# Side-chain preferences of a nanobody modelled against a fungal CHRD domain-containing protein

The target is a CHRD domain-containing protein from Phanerochaete carnosa, or possibly one domain of it: MSHTAEGTIRAQGPNRFVANFIMPNGQLRSFVASIDPPTDNITTSTATLTWSDDNQLNGQDRYSGTLGADVTITLVRGPTMKGTLQEPVDPTQAIVGNGYWIIS

The starting binder is a nanobody (VHH): QLQLVESGGGLVQPGGSLRLSCEASGSTSNIVMTAWYRQAPGKQRELVAWINGGGGTKYADSVKGRFTISRDNAKNTVYLQMNSLRPEDTAIYYCAAILEIDDIFHPHWGKGTPVTVSS

Predicted starting complex, target first:
Amino acid sequence: MSHTAEGTIRAQGPNRFVANFIMPNGQLRSFVASIDPPTDNITTSTATLTWSDDNQLNGQDRYSGTLGADVTITLVRGPTMKGTLQEPVDPTQAIVGNGYWIIS
Amino acid sequence: QLQLVESGGGLVQPGGSLRLSCEASGSTSNIVMTAWYRQAPGKQRELVAWINGGGGTKYADSVKGRFTISRDNAKNTVYLQMNSLRPEDTAIYYCAAILEIDDIFHPHWGKGTPVTVSS
């Protein structure tokens, strides 16, 4: 079944982002990841995480994504993140990277 | 450092109302949102409502239309107005301040305030 949580995506330095999500069960989960090619234009006001199994939100993962009017990030293990960029990107750009989940 | 003091819990009959308060003191500058959670015996803790710095709010479906979260910035206090209470609202209610430290969210929990809805 599909689950959703709300949060944010923020640029962190020249080559990284942090995505923070507030889980329905009271946990906070963050995905810290690299951005290739580098860009500082990945920050959202809000973002939505969608997943099917909590085991997907743990450990290391890889992703691919696009930057346009929205950012869309698809993790290899299944979760997706989507949010509206504060500064839209035109033409759209592809990004990739590696990251890991932090449980707080 | 940061302290959260919850108040307003108690025993109330079905259909009644309570207002919970969460007063924050100390190091409050990193708080990006404040949330109310609840945990009934034998159940997992669940999100009830949150309010962010811009005044945006969100509610669990089970409390929409009955509960209202609000903030008084002058008092550093977040409220949960609970109306039309039902026995299934019985739980310990926890205030959580969500801090942003190095771009990562961290919770700071209050001790909880019990609410019992019973005839």
């Amino acid at each position: 079944m599909s689950h959703t949580a709300e949060g944010t995506i923020r640029a962190q330095g020249p080559n990284r982002f942090v995505a923070n999500f507030i889980m329905p069960n009271g946990q906070l989960r963050s995905f810290v990841a690299s951005i290739d090619p580098p860009t500082d234009n990945i920050t959202t006001s809000t973002a939505t995480l969608t997943w099917s199994d909590d085991n997907q939100l743990n450990g290391q993962d890889r992703y691919s994504g696009t930057l346009g009017a929205d950012v869309t990030i698809t993790l290899v293990r299944g979760p997706t993140m989507k949010g509206t960029l504060q500064e839209p990107v035109d033409p759209t750009q592809a990004i990739v990277g590696n990251g890991y989940w932090i449980i707080s | 450092q940061l302290q959260l003091v919850e108040s307003g819990g108690g025993l109330v009959q079905p259909g009644g109302s309570l207002r919970l308060s969460c007063e924050a003191s100390g190091s409050t500058s990193n708080i990006v949102m404040t949330a109310w959670y609840r945990q009934a015996p034998g159940k997992q803790r669940e999100l009830v409502a949150w309010i962010n710095g811009g005044g945006g709010t969100k509610y669990a479906d089970s409390v929409k239309g009955r509960f209202t979260i609000s903030r008084d910035n002058a008092k550093n206090t977040v409220y949960l107005q609970m109306n039309s209470l039902r026995p299934e609202d019985t739980a310990i209610y926890y205030c959580a301040a969500i801090l942003e430290i190095d771009d990562i969210f961290h919770p700071h929990w209050g001790k909880g305030t019990p609410v019992t809805v019973s005839s």

Residues are numbered sequentially along each chain, not by an antibody scheme, and belong to the binder unless assigned to the target. All structures and binding effects here are computed, and none is measured.

The site consists mostly of strands, where the target's hydrophobic Val18, Ile22 and Leu28 lie among its polar Glu6, Gln12, Asn20 and Ser104. The starting nanobody's CDR3 makes backbone hydrogen bonds to target Gln12, Asn20 and Ser104. CDR1 meets target Ile22, CDR2 reaches target Glu6, and the framework contacts target Pro24 and Gly26. Each trial makes one mutation in the parent sequence, meaning the best design so far, and is judged against it.

1. Mutating isoleucine 98 to leucine in CDR3 is disfavored by the calculation. Ile98 rests against target Leu28, whereas the variant cannot be placed reliably on the target. The two side chains are isomers, so the position of the branch may matter more than bulk. Ile98 stays.

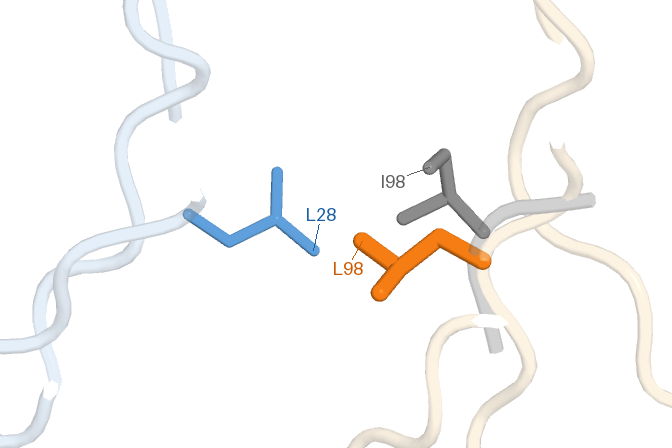
Isoleucine 98 (gray) to leucine (orange) beside target Leu28 (blue), with the variant laid onto the parent's pose. Only one of the repeated predictions is pictured each time, with dashes for its possible hydrogen bonds; the text goes by what most predictions agree on, which may be fewer bonds.

2. Changing phenylalanine 105 to glutamine, also in CDR3, gives a poorer predicted binder. Phe105 lies against target Asn20 and forms backbone hydrogen bonds to target Asn20 and Ser104. The variant's binding geometry is uncertain, so a role for the ring in seating the loop can only be inferred. Phe105 is kept.

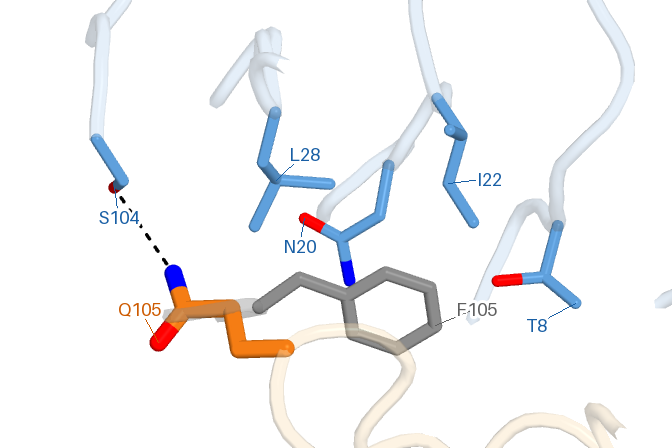
Phenylalanine 105 to glutamine, with target Asn20, Leu28 and Ser104.

3. Aspartate 103 to valine in CDR3 leaves the prediction essentially unchanged. Valine preserves the contact with target Val18 and the backbone hydrogen bond to target Asn20, and also reaches target Arg10 and Gln12. However, Phe105 loses its bond to target Ser104, perhaps offsetting the added packing. The parent sequence stands.

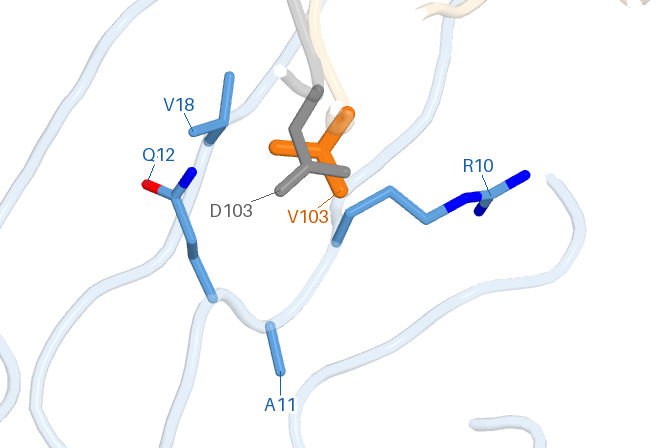
Aspartate 103 to valine, with target Arg10, Gln12 and Val18.

4. Aspartate 103 to alanine is strongly favored by the calculation and enters the parent sequence. Alanine keeps the same contacts with target Val18 and Asn20, while framework Leu47 exchanges a backbone hydrogen bond with target Pro24 for packing against target Gly26. Valine also removed the charge, without benefit, which suggests that this position suits a side chain both uncharged and small.

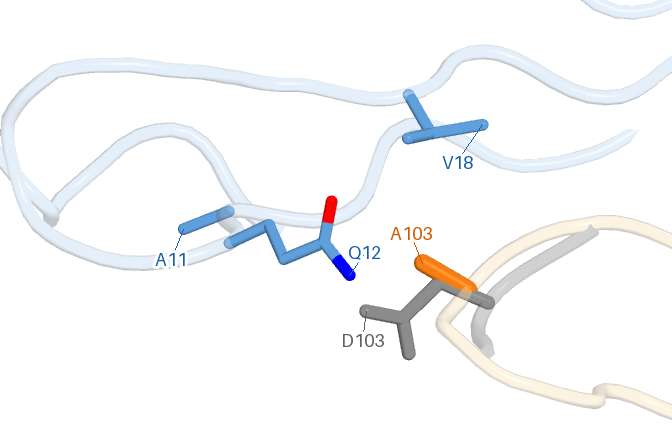
Aspartate 103 to alanine, with target Ala11, Gln12 and Val18.

5. Phenylalanine 105 to serine yields a much poorer predicted binder and is dropped. No dependable arrangement of the complex emerges, so the fate of the contacts with target Asn20 and Ser104 is unknown. A short polar side chain presumably cannot replace the ring's nonpolar surface.

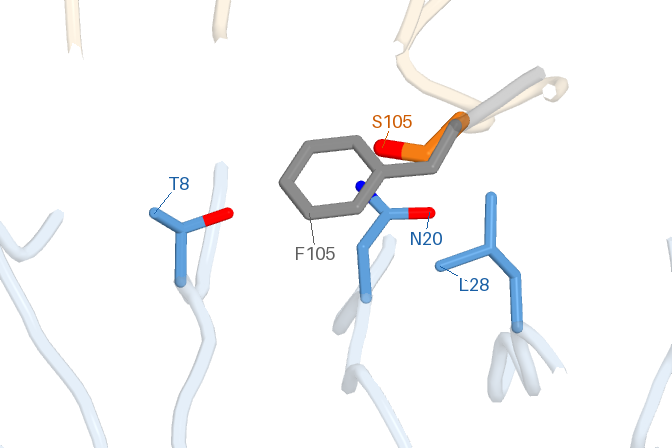
Phenylalanine 105 to serine, with target Thr8, Asn20 and Leu28.

6. In CDR2, asparagine 52 to serine is disfavored by the calculation. Neither residue contacts the target consistently, but nearby Trp50 loses its packing against target Glu6 and Ile22. Asn52, which is retained, may act indirectly by holding that tryptophan in place.

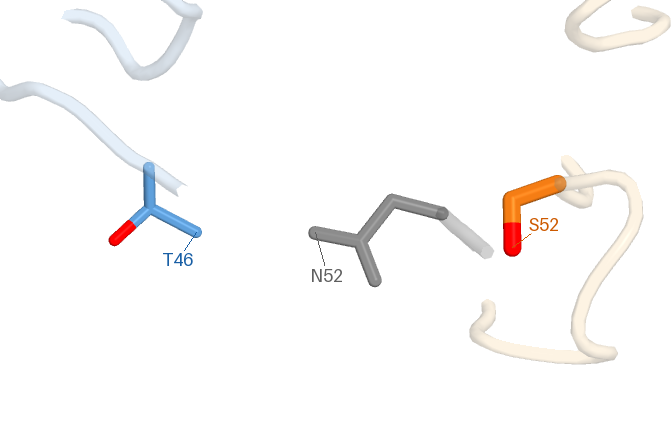
Asparagine 52 to serine, with target Thr46.

7. With phenylalanine 105 mutated to glycine, the nanobody is a far poorer predicted binder. The parent's hold on target Asn20 and Ser104 gives way to an uncertain placement. Glycine removes the side chain and frees the backbone, and either effect could unsettle CDR3. Phe105 remains.

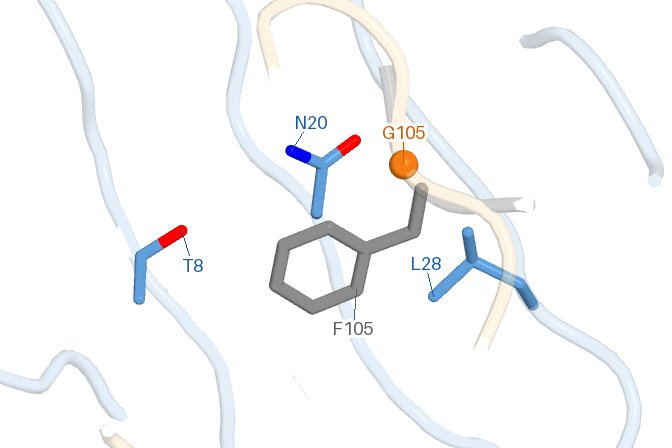
Phenylalanine 105 to glycine, with target Thr8, Asn20 and Leu28.

8. Phenylalanine 105 to alanine is disfavored by the calculation and set aside. The contacts with target Asn20 and Ser104 survive, but others rearrange. Tyr37 loses a hydrogen bond to target Gly26, Leu47 leaves that residue, and Trp50 leaves target Ile22. New contacts from Tyr37 to target Ile22 and from Lys58 to target Glu6, including a salt bridge, apparently do not compensate.

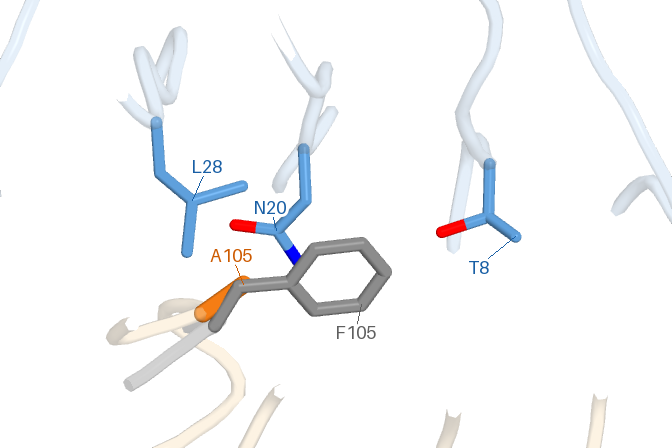
Phenylalanine 105 to alanine, with target Thr8, Asn20 and Leu28.

9. Glycine 56 to arginine in CDR2 produces a better predicted binder. Glycine has no persistent target contact, whereas arginine forms a salt bridge with target Glu6. A long, positively charged side chain reaching this carboxylate is the likely source of the gain. Arg56 joins Ala103 in the parent sequence.

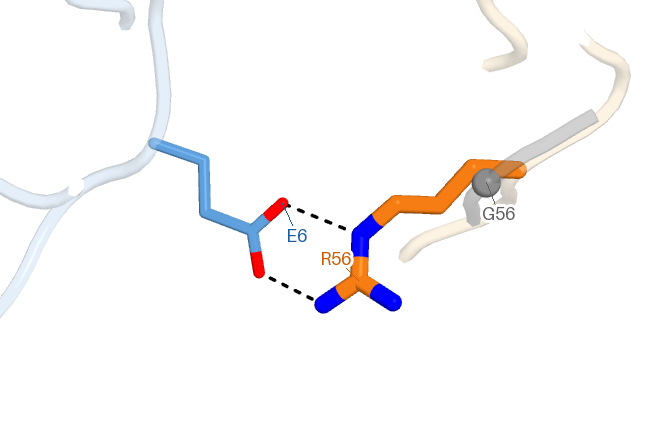
Glycine 56 to arginine, with target Glu6.

10. Mutating arginine 56 to threonine is strongly disfavored by the calculation. The salt bridge to target Glu6 disappears, and Leu47 loses contact with target Gly26. Threonine is short and neutral and, like glycine, finds no lasting partner, which supports a role for charge and reach. Arg56 is kept.

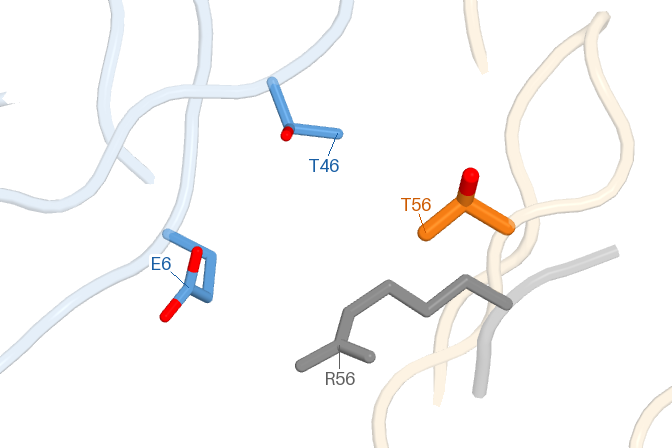
Arginine 56 to threonine, with target Glu6 and Thr46.

11. Tryptophan 50 to glutamine in CDR2 makes a poorer predicted binder. Tryptophan spans target Glu6 and Ile22, but glutamine meets only the former, and the nanobody shifts. Leu47 leaves target Ile22 and Gly26, Tyr37 moves its hydrogen bond from target Gly26 to target Met23 and meets target Asn25, and Met33 reaches target Glu6. The broad indole seems to help set the binding orientation, and it is retained.

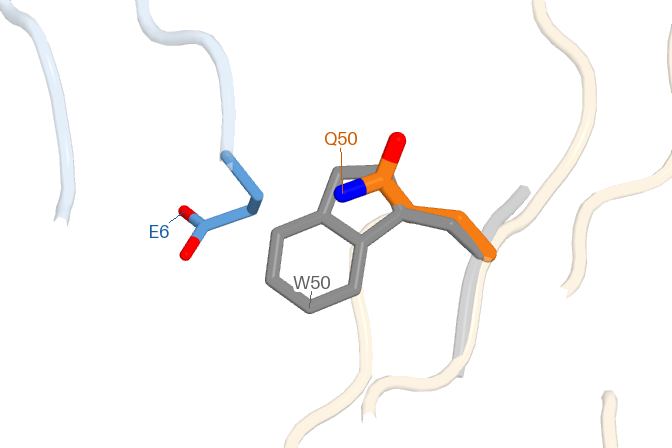
Tryptophan 50 to glutamine beside target Glu6, with the parent laid onto the new pose.

12. In CDR1, methionine 33 to tryptophan is heavily disfavored by the calculation. Tryptophan keeps methionine's contact with target Ile22 and adds target Glu6 and Gly7, while Glu100 comes against target Arg10. These gains do not explain the result, though a rigid ring may fit less easily than a flexible chain. Met33 stays.

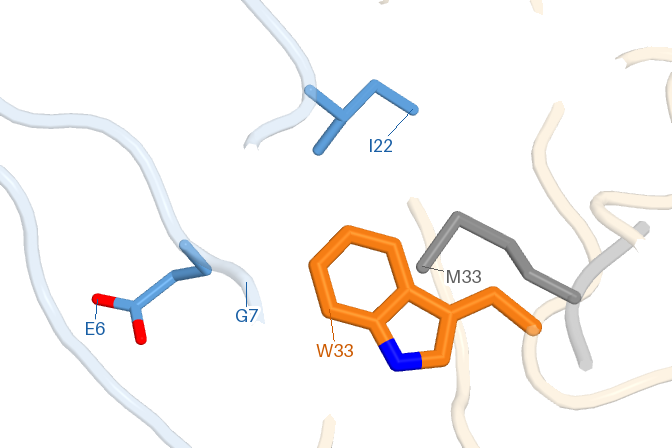
Methionine 33 to tryptophan, with target Glu6, Gly7 and Ile22.

13. Changing lysine 58 to tyrosine in CDR2 gives a poorer predicted binder. Lysine's salt bridge with target Glu6 is replaced by a glancing contact with target Pro24. The lost charge pairing probably outweighs new packing between Phe105 and target Leu28. Lys58 remains.

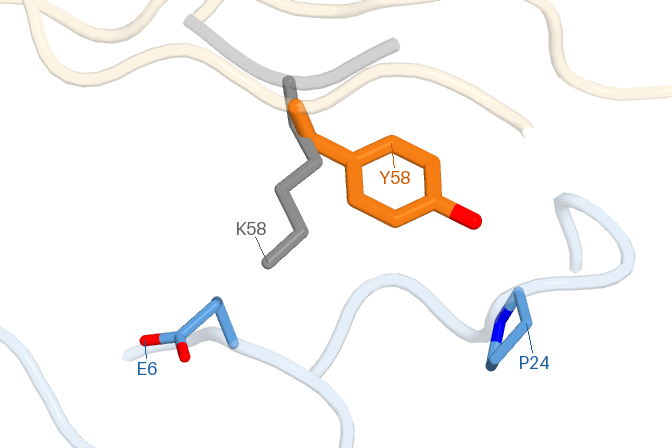
Lysine 58 to tyrosine, with target Glu6 and Pro24.

14. Aspartate 102 to glutamate in CDR3 is about neutral in the calculation and is not carried forward. Both residues make a backbone hydrogen bond to target Gln12, an interaction that plausibly depends little on the length of the acidic side chain.

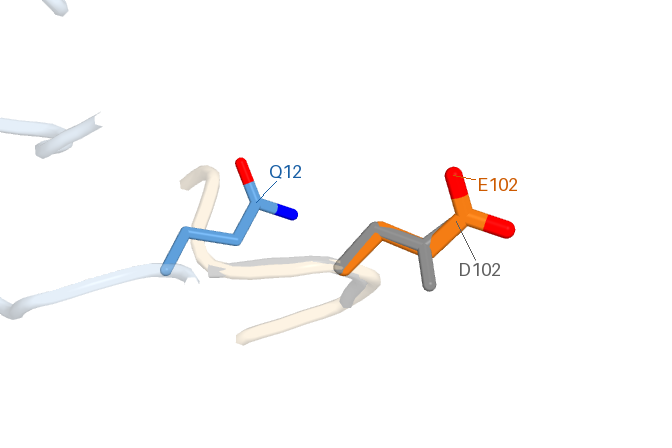
Aspartate 102 to glutamate, with target Gln12.

15. Phenylalanine 105 to glutamine, now alongside Ala103 and Arg56, is strongly disfavored by the calculation. Glutamine holds target Asn20 and reaches target Leu28 but loses the backbone bond to target Ser104, which bonds to His106 instead. Tyr37 trades its hydrogen bond to target Gly26 for contact with target Asn25, and Leu47 leaves target Ile22 and Gly26 as Trp109 meets the latter. As with alanine, removing the ring appears to disturb the framework contacts, and the mutation is dropped.

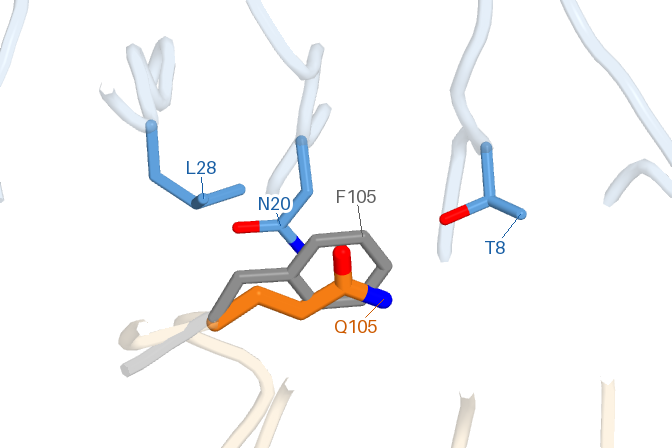
Phenylalanine 105 to glutamine, with target Thr8, Asn20 and Leu28.

16. Isoleucine 104 to leucine in CDR3 results in a poorer predicted binder. Isoleucine grazes the target's Val18, Asn20, Ser30, Val32, Ile102 and Ser104, whereas leucine settles on target Val18. Glu100 also gains contact with target Arg10, and Phe105 with target Leu28. The contacts offer no clear cause, although β-branching may help keep the backbone extended. The binder keeps Ile104.

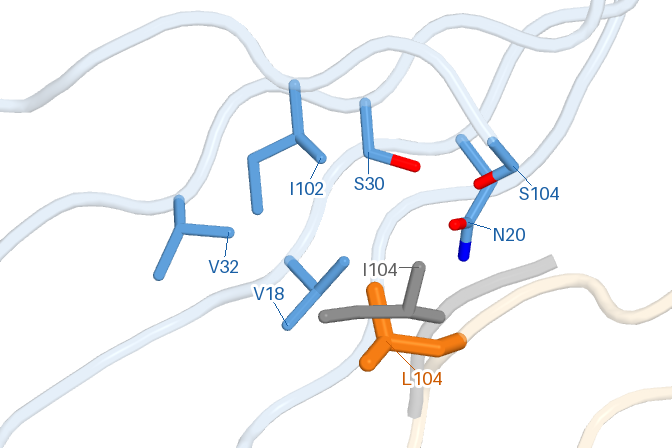
Isoleucine 104 to leucine, with the target's Val18, Asn20, Ser30, Val32, Ile102 and Ser104.

17. Phenylalanine 105 to tryptophan is favored by the calculation and is adopted. The backbone bonds to target Asn20 and Ser104 persist, while packing extends from target Asn20 to target Gly7, Phe21 and Leu28. Since glycine, alanine, serine and glutamine all fare worse than phenylalanine, a broad aromatic surface seems to suit these strands.

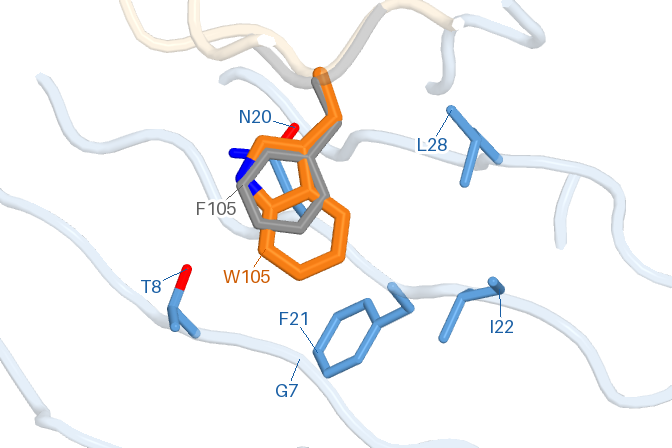
Phenylalanine 105 to tryptophan, with target Gly7, Asn20, Phe21 and Leu28.

The best design of the series combines glycine 56 to arginine, aspartate 103 to alanine and phenylalanine 105 to tryptophan. It is a far better predicted binder than the start, and its interface is modelled with confidence.

Its sequence is: QLQLVESGGGLVQPGGSLRLSCEASGSTSNIVMTAWYRQAPGKQRELVAWINGGGRTKYADSVKGRFTISRDNAKNTVYLQMNSLRPEDTAIYYCAAILEIDAIWHPHWGKGTPVTVSS

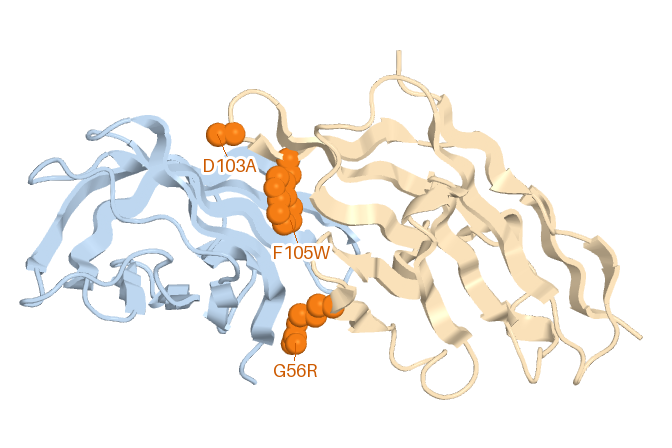
The final complex, with the target pale blue, the binder pale orange, and the side chains of Arg56, Ala103 and Trp105 as orange spheres.

Against this target, the predictions favor a CDR3 that makes backbone hydrogen bonds from positions 102, 103 and 105 to target Gln12, Asn20 and Ser104. They prefer a small, uncharged residue at 103, a large aromatic at 105, and isoleucine at 98 and 104, against target Leu28 and Val32 respectively. Position 102 accepts either acidic residue. The final model also pairs Glu100 with target Arg10 and rests Pro107 on target Leu28 and Ser104, though neither position is varied.

Outside CDR3, the predictions favor positive charge near target Glu6, from Arg56 and also Lys58, although only the arginine shows a salt bridge in the final model. Met33, Leu47 and Trp50 cover target Ile22, with Asn52 apparently supporting Trp50, while Tyr37 and Leu47 meet target Gly26. The calculations argue against small or polar residues at 105, leucine at 98 or 104, tryptophan at 33, glutamine at 50, serine at 52, and loss of the positive charge at 56 or 58.